User: The target is a secreted protein from Legionellaceae.

Target sequence: MKKWMVLAASLMMSNIHAEQSWCGYKDYFRIYSASHPGAVITRGYSDQDVMLQILGPHSFEITDSYQCHAGYALVTVGDDQNNWCVLDIKDGPLINHPVVHASCNGLRYVSTQYDGFNTYSYTIYLD

Starting minibinder sequence: NKMTKKEKKDKIQDHSIMISYIEKQLKEIEESGDKSAEAKKDYKYYQDALAEVKRLKAEVEAL

Predicted structure:
């Protein structure tokens, strides 16, 4: 039992390490709206190919934790005045920059801007 | 600890917004007639997303 469990754990750890160590990139996103500062992230959903973590009312990250393939995330941003966007994001280590599509009410998607250089950081501008 | 009526309504509305978006994406793929591997992957993703967000909405409605 002890040897069997060690062998099985080694195989599982090998597989997990290969996927995570090769494909653990994190893309960081900040939501910015000068015109609607009350708009905050209200929810998120992602498929199994990425991991979405909401970090605060205006920030989230997407981590590629499985097989280095592009994955999808949905993030809703809104305020208490029925201003909102659904952000539909395709992200992964083989995509130079995340692809963001937005469907909005009362807000307007302006752009996603890459912070550049040594970071995988992006600002999503809503107006 | 317990949700107010307003908080419950707001959560339900937020889930409904995402559901409507997902349903629109599914319809667009269906109407496109696109049978590519990429379209099938997108369709599966939106189907799974729809089921989960509907489940979450029903959970809030039961509170």
């Amino acid at each position: 039992m002890k040897k069997w469990m060690v062998l099985a754990a080694s195989l599982m750890m090998s597989n997990i390490h290969a996927e995570q160590s090769w494909c653990g990139y994190k893309d960081y996103f900040r939501i910015y709206s000068a015109s609607h500062p009350g708009a905050v992230i209200t929810r998120g959903y992602s498929d199994q190919d990425v991991m979405l973590q909401i970090l605060g009312p205006h920030s989230f990250e997407i981590t590629d934790s499985y097989q280095c393939h592009a994955g999808y995330a949905l993030v809703t941003v809104g305020d208490d005045q029925n201003n909102w966007c659904v952000l539909d994001i395709k992200d992964g280590p083989l995509i130079n920059h995340p692809v963001v599509h937005a469907s909005c009410n009362g807000l307007r998607y302006v752009s996603t801007q890459y912070d550049g250089f040594n970071t995988y950081s992006y600002t999503i501008y809503l107006d | 600890n317990k949700m107010t009526k307003k908080e419950k309504k707001d959560k339900i509305q937020d889930h409904s917004i995402m559901i409507s978006y997902i349903e629109k994406q599914l319809k667009e793929i269906e109407e496109s007639g696109d049978k590519s591997a990429e379209a099938k992957k997108d369709y599966k993703y939106y189907q799974d997303a729809l089921a989960e967000v509907k489940r979450l909405k029903a959970e809030v409605e039961a509170l």

Advisor: All structures and binding effects discussed here are computed predictions, not measurements.

User: Is Y21->L bad news for binding? Binder Y21, on helix 1, rests against target L74, V86, D88 and S103 and hydrogen-bonds to D88.

Advisor: Yes, it is predicted to be very bad news, and the starting design remains the incumbent. No reliable bound arrangement emerges. Leucine has neither the broad ring nor the hydroxyl, so it probably cannot cover the hydrophobic patch and engage the aspartate beside it.

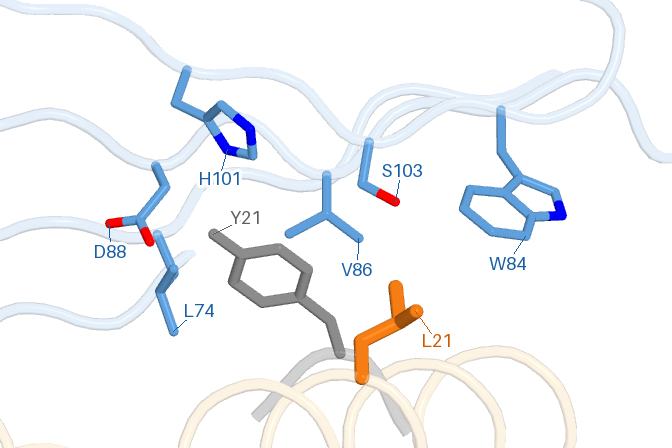
Y21->L is overlaid on the earlier pose near target L74, V86, D88 and S103, with the old side chain gray, the new one orange and target residues blue. Only one of the repeated predictions is pictured each time, with dashes for its possible hydrogen bonds; the text goes by what most predictions agree on, which may be fewer bonds.

User: Should I expect Y46->V to boost binding? Binder Y46, on helix 2, also hydrogen-bonds to target D88.

Advisor: No, expect a steep decline. This variant cannot be placed on the target with confidence. Valine offers no side-chain hydrogen bond, and its branching close to the backbone suits helices poorly; either could contribute.

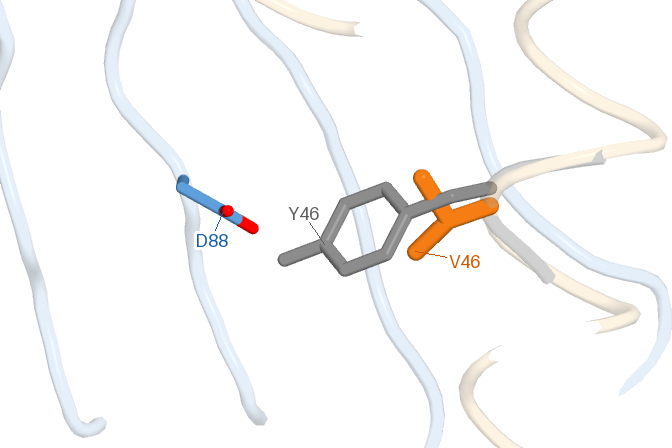
Y46->V is overlaid on the earlier pose beside target D88.

User: Could Q13->R weaken the interaction? Binder Q13, on helix 1, hydrogen-bonds to N82 in a target loop.

Advisor: Unlikely; it is predicted to strengthen it, and this variant becomes the incumbent. R13 only grazes target D79 and N82, while binder K41 gains contact with target Y72. A positive charge may suit this acidic loop, though such light contacts do not fully explain the gain.

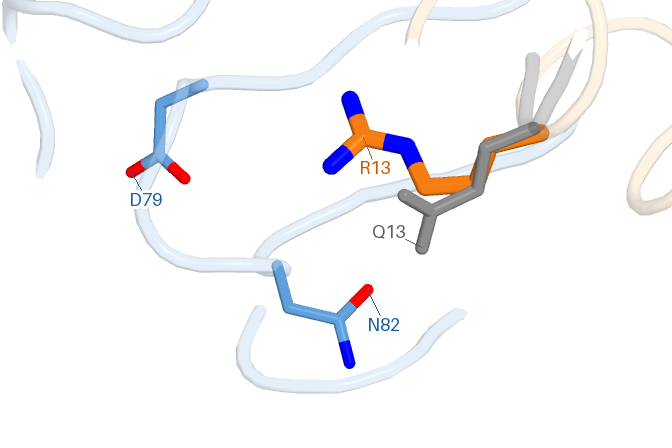
Q13->R is shown with target D79 and N82.

User: Is M18->Q bad news for binding? In the incumbent, M18 on helix 1 lies against the target's strand residues L74 and T76.

Advisor: Yes, predicted binding falls sharply. Q18 hydrogen-bonds to target R43 and T76 and leans on R43, and binder E38 gains a salt bridge to target K90. The contact with L74 is gone, however. New hydrogen bonds must compete with water, and these probably fail to repay the lost hydrophobic packing.

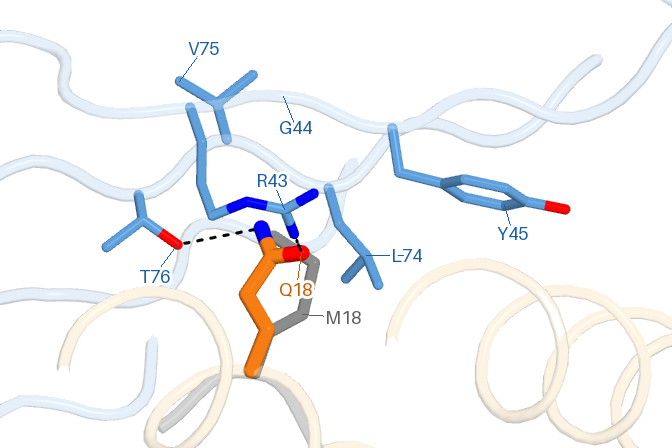
M18->Q is shown among target R43, Y45, L74 and T76.

User: Should I expect R13->S + A49->F to boost binding? Binder R13 brushes target D79 and N82. Binder A49, on helix 2, sits against target Y45 and shares a backbone hydrogen bond with it.

Advisor: No, expect a large decline. The prediction gives no dependable complex. Phenylalanine may crowd a spot where alanine lets the helix approach closely, while serine removes the charge near the acidic loop. Their effects cannot be separated here.

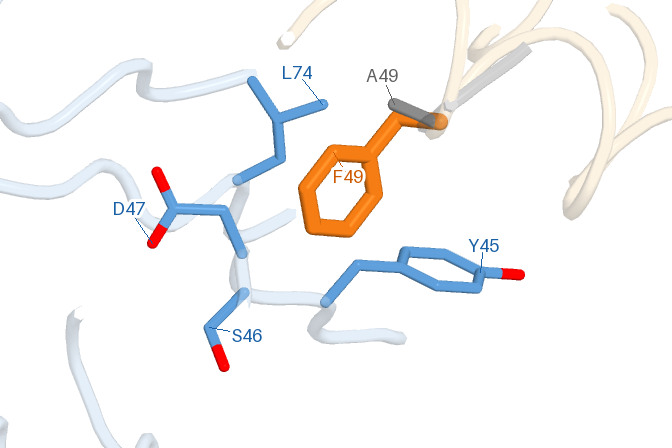
A49->F is shown near target Y45, S46, D47 and L74.

User: Could D42->A weaken the interaction? Binder D42, on helix 2, touches and hydrogen-bonds to target Y72 and forms a salt bridge with target K90.

Advisor: Yes, it is predicted to weaken it. A42 instead touches target W4, outside the usual site, which may signal a different placement. Alanine's methyl group can make neither polar interaction, a plausible reason for the loss.

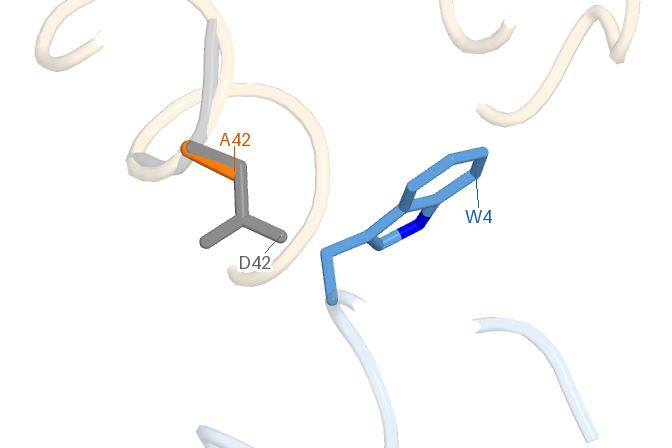
D42->A is shown near target W4, with the earlier binder overlaid on the new pose.

User: Is H15->K + M18->H bad news for binding? On helix 1, binder H15 touches and hydrogen-bonds to target R43, while M18 contacts target L74 and T76.

Advisor: Yes, the prediction is much worse, with no convincing bound structure. Lysine may be repelled by target R43, and histidine is a more polar, less flexible partner for L74 than methionine. Either or both could be responsible.

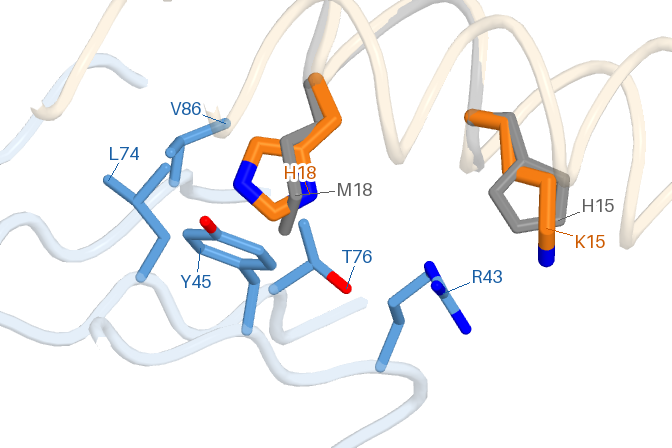
H15->K + M18->H is overlaid on the earlier pose near target R43, L74 and T76.

User: Should I expect Y45->L to boost binding? The binder's Y45, on helix 2, nestles against the target's own Y45, D47 and Y72.

Advisor: No, expect a severe decline. L45 keeps only target Y72, through packing and a backbone hydrogen bond. Binder K41 and D42 lose hold of Y72, while binder A49 picks it up. New hydrogen bonds link binder R13 to target N82 and binder Y46 to target K90. The aromatic ring probably spans a surface that leucine cannot, keeping the helix seated.

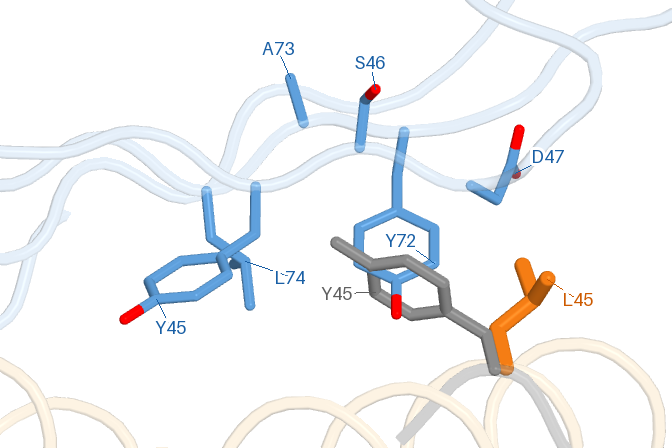
Binder Y45->L is shown with target Y45, D47, Y72 and L74.

User: Could V53->I weaken the interaction? Binder V53, on helix 2, has no consistent contact with the target.

Advisor: Unlikely; predicted binding stays similar, and the incumbent keeps valine. The longer isoleucine reaches target Y45, but this extra touch apparently adds little.

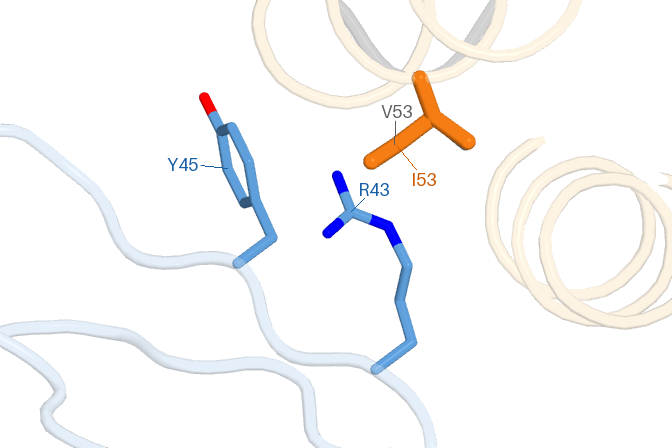
V53->I is shown near target R43 and Y45.

User: Is I22->R + L56->E bad news for binding? Binder I22, on helix 1, rests on target L74, and binder L56, on helix 2, just skims target R43.

Advisor: Yes, it is predicted to be very bad news. No trustworthy placement is found. Putting charged arginine against hydrophobic L74 is a plausible cause, although this variant does not separate the two substitutions.

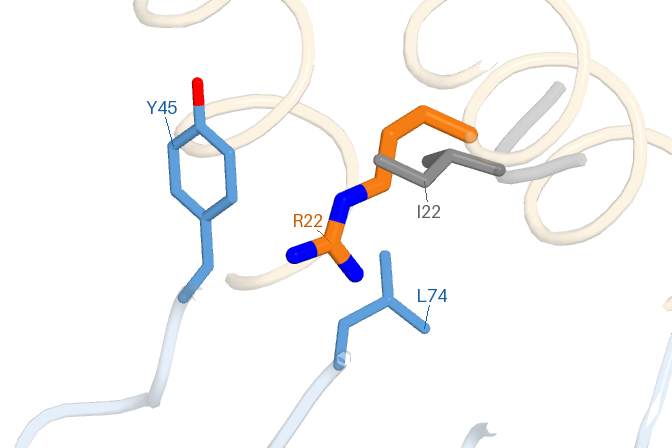
I22->R is shown beside target Y45 and L74.

User: Should I expect R13->Y + Y45->M to boost binding? Binder R13 lightly touches target D79 and N82, and binder Y45 lies against target Y45, D47 and Y72.

Advisor: No, expect a large decline. The binder shifts, with Y13 touching and hydrogen-bonding to target N82 and M45 retaining only target Y72. Binder D14 gains a hydrogen bond to target T42, but those from binder H15 to target R43 and binder A49 to target Y45 disappear. The resemblance to Y45->L points toward the missing ring, though Y13 may share the blame.

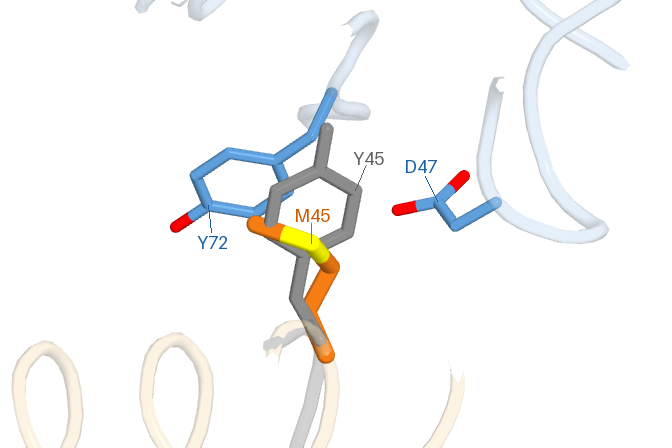
Binder Y45->M is shown near target D47 and Y72, with the earlier binder overlaid on the new pose.

User: Could Y45->F + L56->E weaken the interaction? Binder Y45 contacts target Y45, D47 and Y72, while binder L56 hardly reaches target R43.

Advisor: Unlikely; modelled binding stays about the same, so the incumbent stands. F45 keeps those partners and adds target L74. Salt bridges form from E56 to target R43 and from binder E38 to target K90. This suggests that the ring matters more than the hydroxyl, unless E56 masks a loss. It also makes I22->R the likelier culprit in the earlier pairing with L56->E.

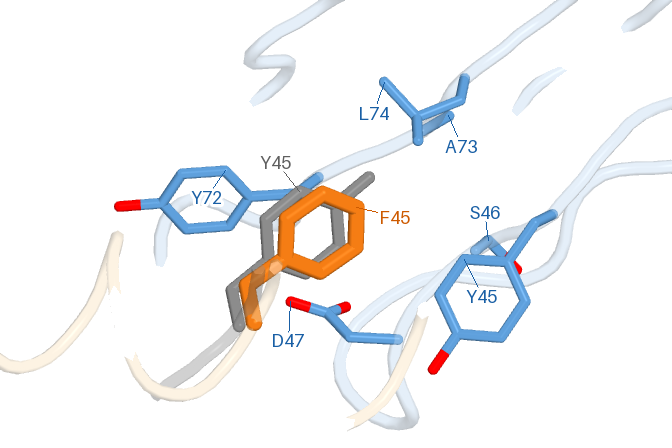
Binder Y45->F is shown among target Y45, D47, Y72 and L74.

User: Is D42->E + Y45->F bad news for binding? Binder D42 touches and hydrogen-bonds to target Y72 and pairs with target K90; binder Y45 meets target Y45, D47 and Y72.

Advisor: Yes, predicted binding is weaker. E42 keeps the salt bridge and packing but loses the hydrogen bond. F45 adds target S46, A73 and L74, and binder K41 pairs with target D49, while binder A49 loses its backbone hydrogen bond to target Y45. Since F45 is tolerated alongside E56, glutamate's extra length is the likelier problem, though it is not tested alone.

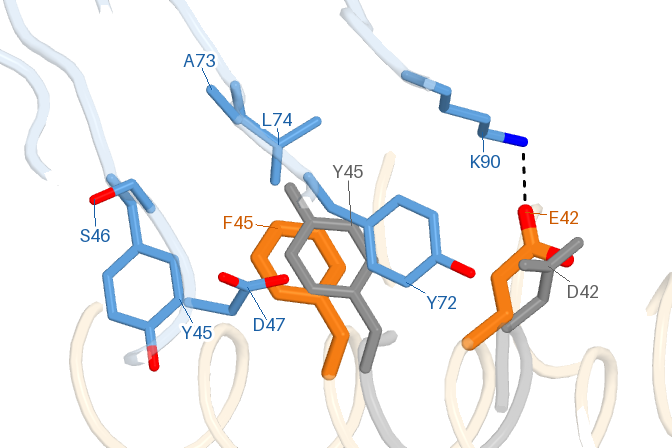
Binder D42->E + Y45->F is shown with target Y45, D47, Y72, L74 and K90.

User: Should I expect D48->E to boost binding? Binder D48, on helix 2, makes only glancing contact with target Y45.

Advisor: No, expect no real change, and the incumbent stays. E48 is just as marginal a contact, which may be why its length matters little. Binder A49 loses its backbone hydrogen bond to target Y45 here too, suggesting that this bond is dispensable.

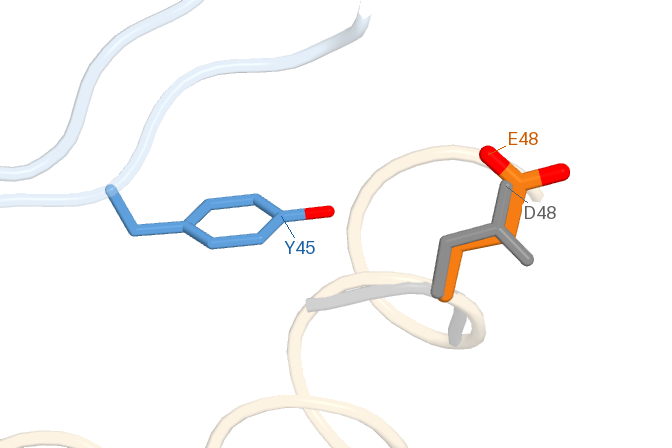
D48->E is shown beside target Y45.

User: Could D10->L + Q25->K weaken the interaction? Both binder residues sit on helix 1, and neither keeps regular contact with the target.

Advisor: Unlikely; it is predicted to strengthen it greatly. This variant, which retains R13, becomes the incumbent. L10 settles against target D80, and K25 grazes target D88. Binder K6 also meets D80, binder R13 lies against target W84, and binder D14 hydrogen-bonds to target T42. Replacing a negative charge with a helix-friendly leucine may let the helix settle against the acidic loop. K25 could add attraction to D88, so the gain belongs to the pair.

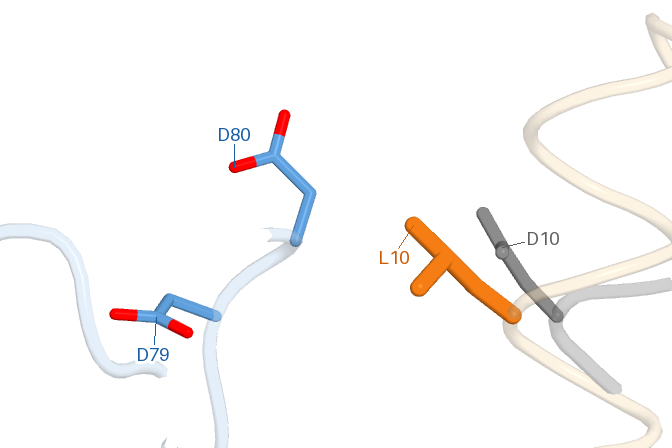
D10->L is shown near target D79 and D80.

User: Is M18->Q bad news for binding in this new incumbent? Binder M18 now touches target R43, L74 and T76.

Advisor: Yes, predicted binding declines. Q18 again hydrogen-bonds to target R43 and T76 and rests on R43, giving up L74. An unfavorable approach between binder K11 and target R43, both positive, disappears, but the lost hydrophobic contact seems to outweigh that relief.

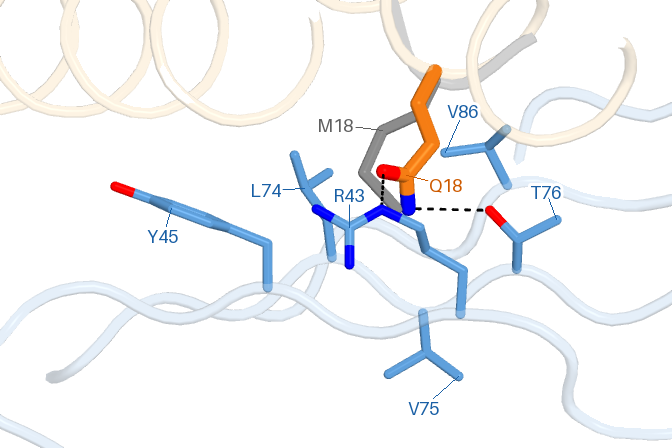
M18->Q is shown with target R43, L74, T76 and V86.

User: Should I expect M18->Q + R55->K to boost binding? Binder M18 contacts target R43, L74 and T76, while binder R55, on helix 2, has no lasting target partner.

Advisor: No, expect a decline. Q18 makes the same contacts as before, and K55 stays uninvolved. Binder K11 again avoids target R43, but binder I17 loses target T76 and binder A49 loses its backbone hydrogen bond to target Y45. Because M18->Q alone does similar harm, it probably accounts for the result.

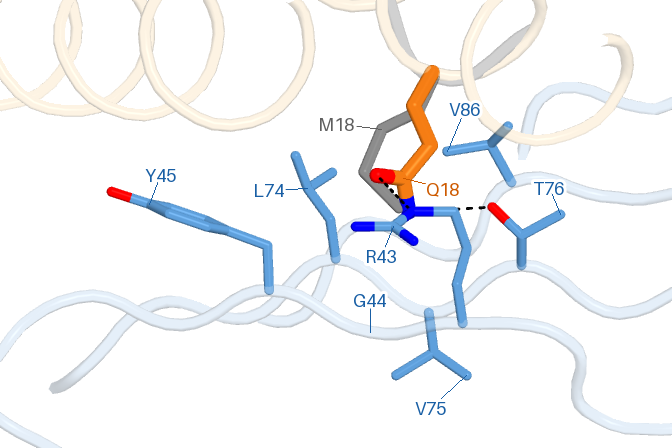
M18->Q is shown amid target R43, Y45, L74 and T76.

User: Could L10->S weaken the interaction? Binder L10 lies against target D80.

Advisor: Yes, it is predicted to weaken it, so leucine stays. S10 has no stable target contact. Binder K6, R13 and I17 lose their packing against target D80, W84 and T76, respectively, although R13 gains a hydrogen bond to target N82. Serine is also uncharged and K25 is still present, so leucine's bulk or helix preference probably contributes beyond simply removing a charge.

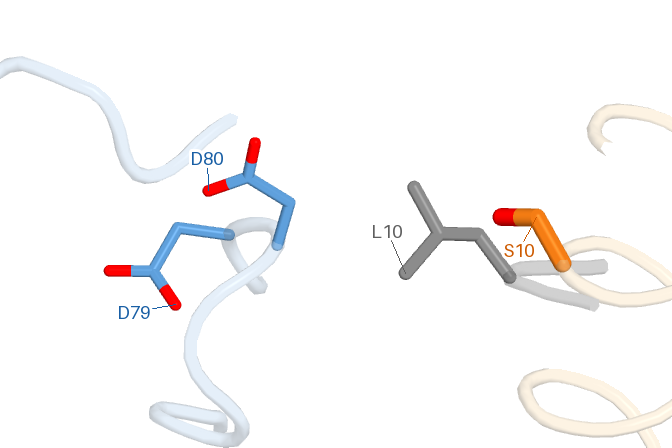
L10->S is shown near target D79 and D80.

User: Which design comes out best overall?

Advisor: The incumbent carrying D10->L + Q13->R + Q25->K does. It is predicted to bind far better than the starting design, with a confidently modelled interface.

Final sequence: NKMTKKEKKLKIRDHSIMISYIEKKLKEIEESGDKSAEAKKDYKYYQDALAEVKRLKAEVEAL

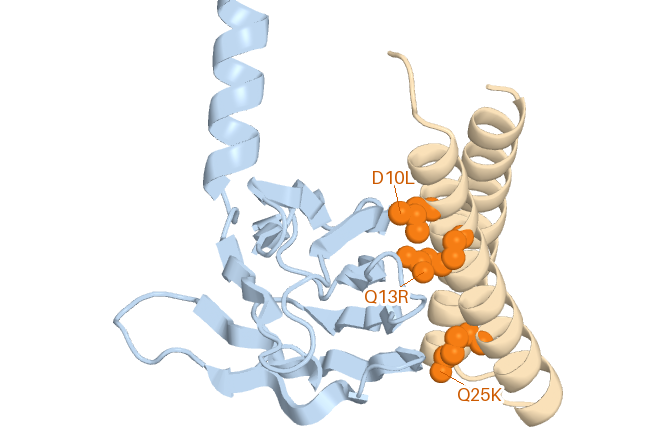
The whole final complex is shown with the target pale blue, the binder pale orange and the side chains that differ from the start as orange spheres.

User: What does this target want from a binder?

Advisor: The predictions favor hydrophobic cover over the target's strands around L74 and V86, supplied on helix 1 by binder M18, Y21 and probably I22. They also favor tyrosines at binder positions 21 and 46, both hydrogen-bonding to target D88.

On helix 2, they favor an aromatic ring at binder position 45, spanning target Y45, D47 and Y72, and aspartate at 42 to hydrogen-bond with target Y72. A small residue at binder position 49 looks prudent, as does keeping H15 on helix 1 beside target R43, but both inferences rest on paired substitutions.

Near the target's D79 and D80 loop and W84, predicted binding benefits from leucine at binder position 10 and arginine at 13. Binder K25 accompanies them, though its own contribution is unknown.

The predictions argue against replacing the interface tyrosines with nonaromatic side chains, shrinking binder L10 to serine, or putting polar or charged residues against target L74, even when doing so adds hydrogen bonds.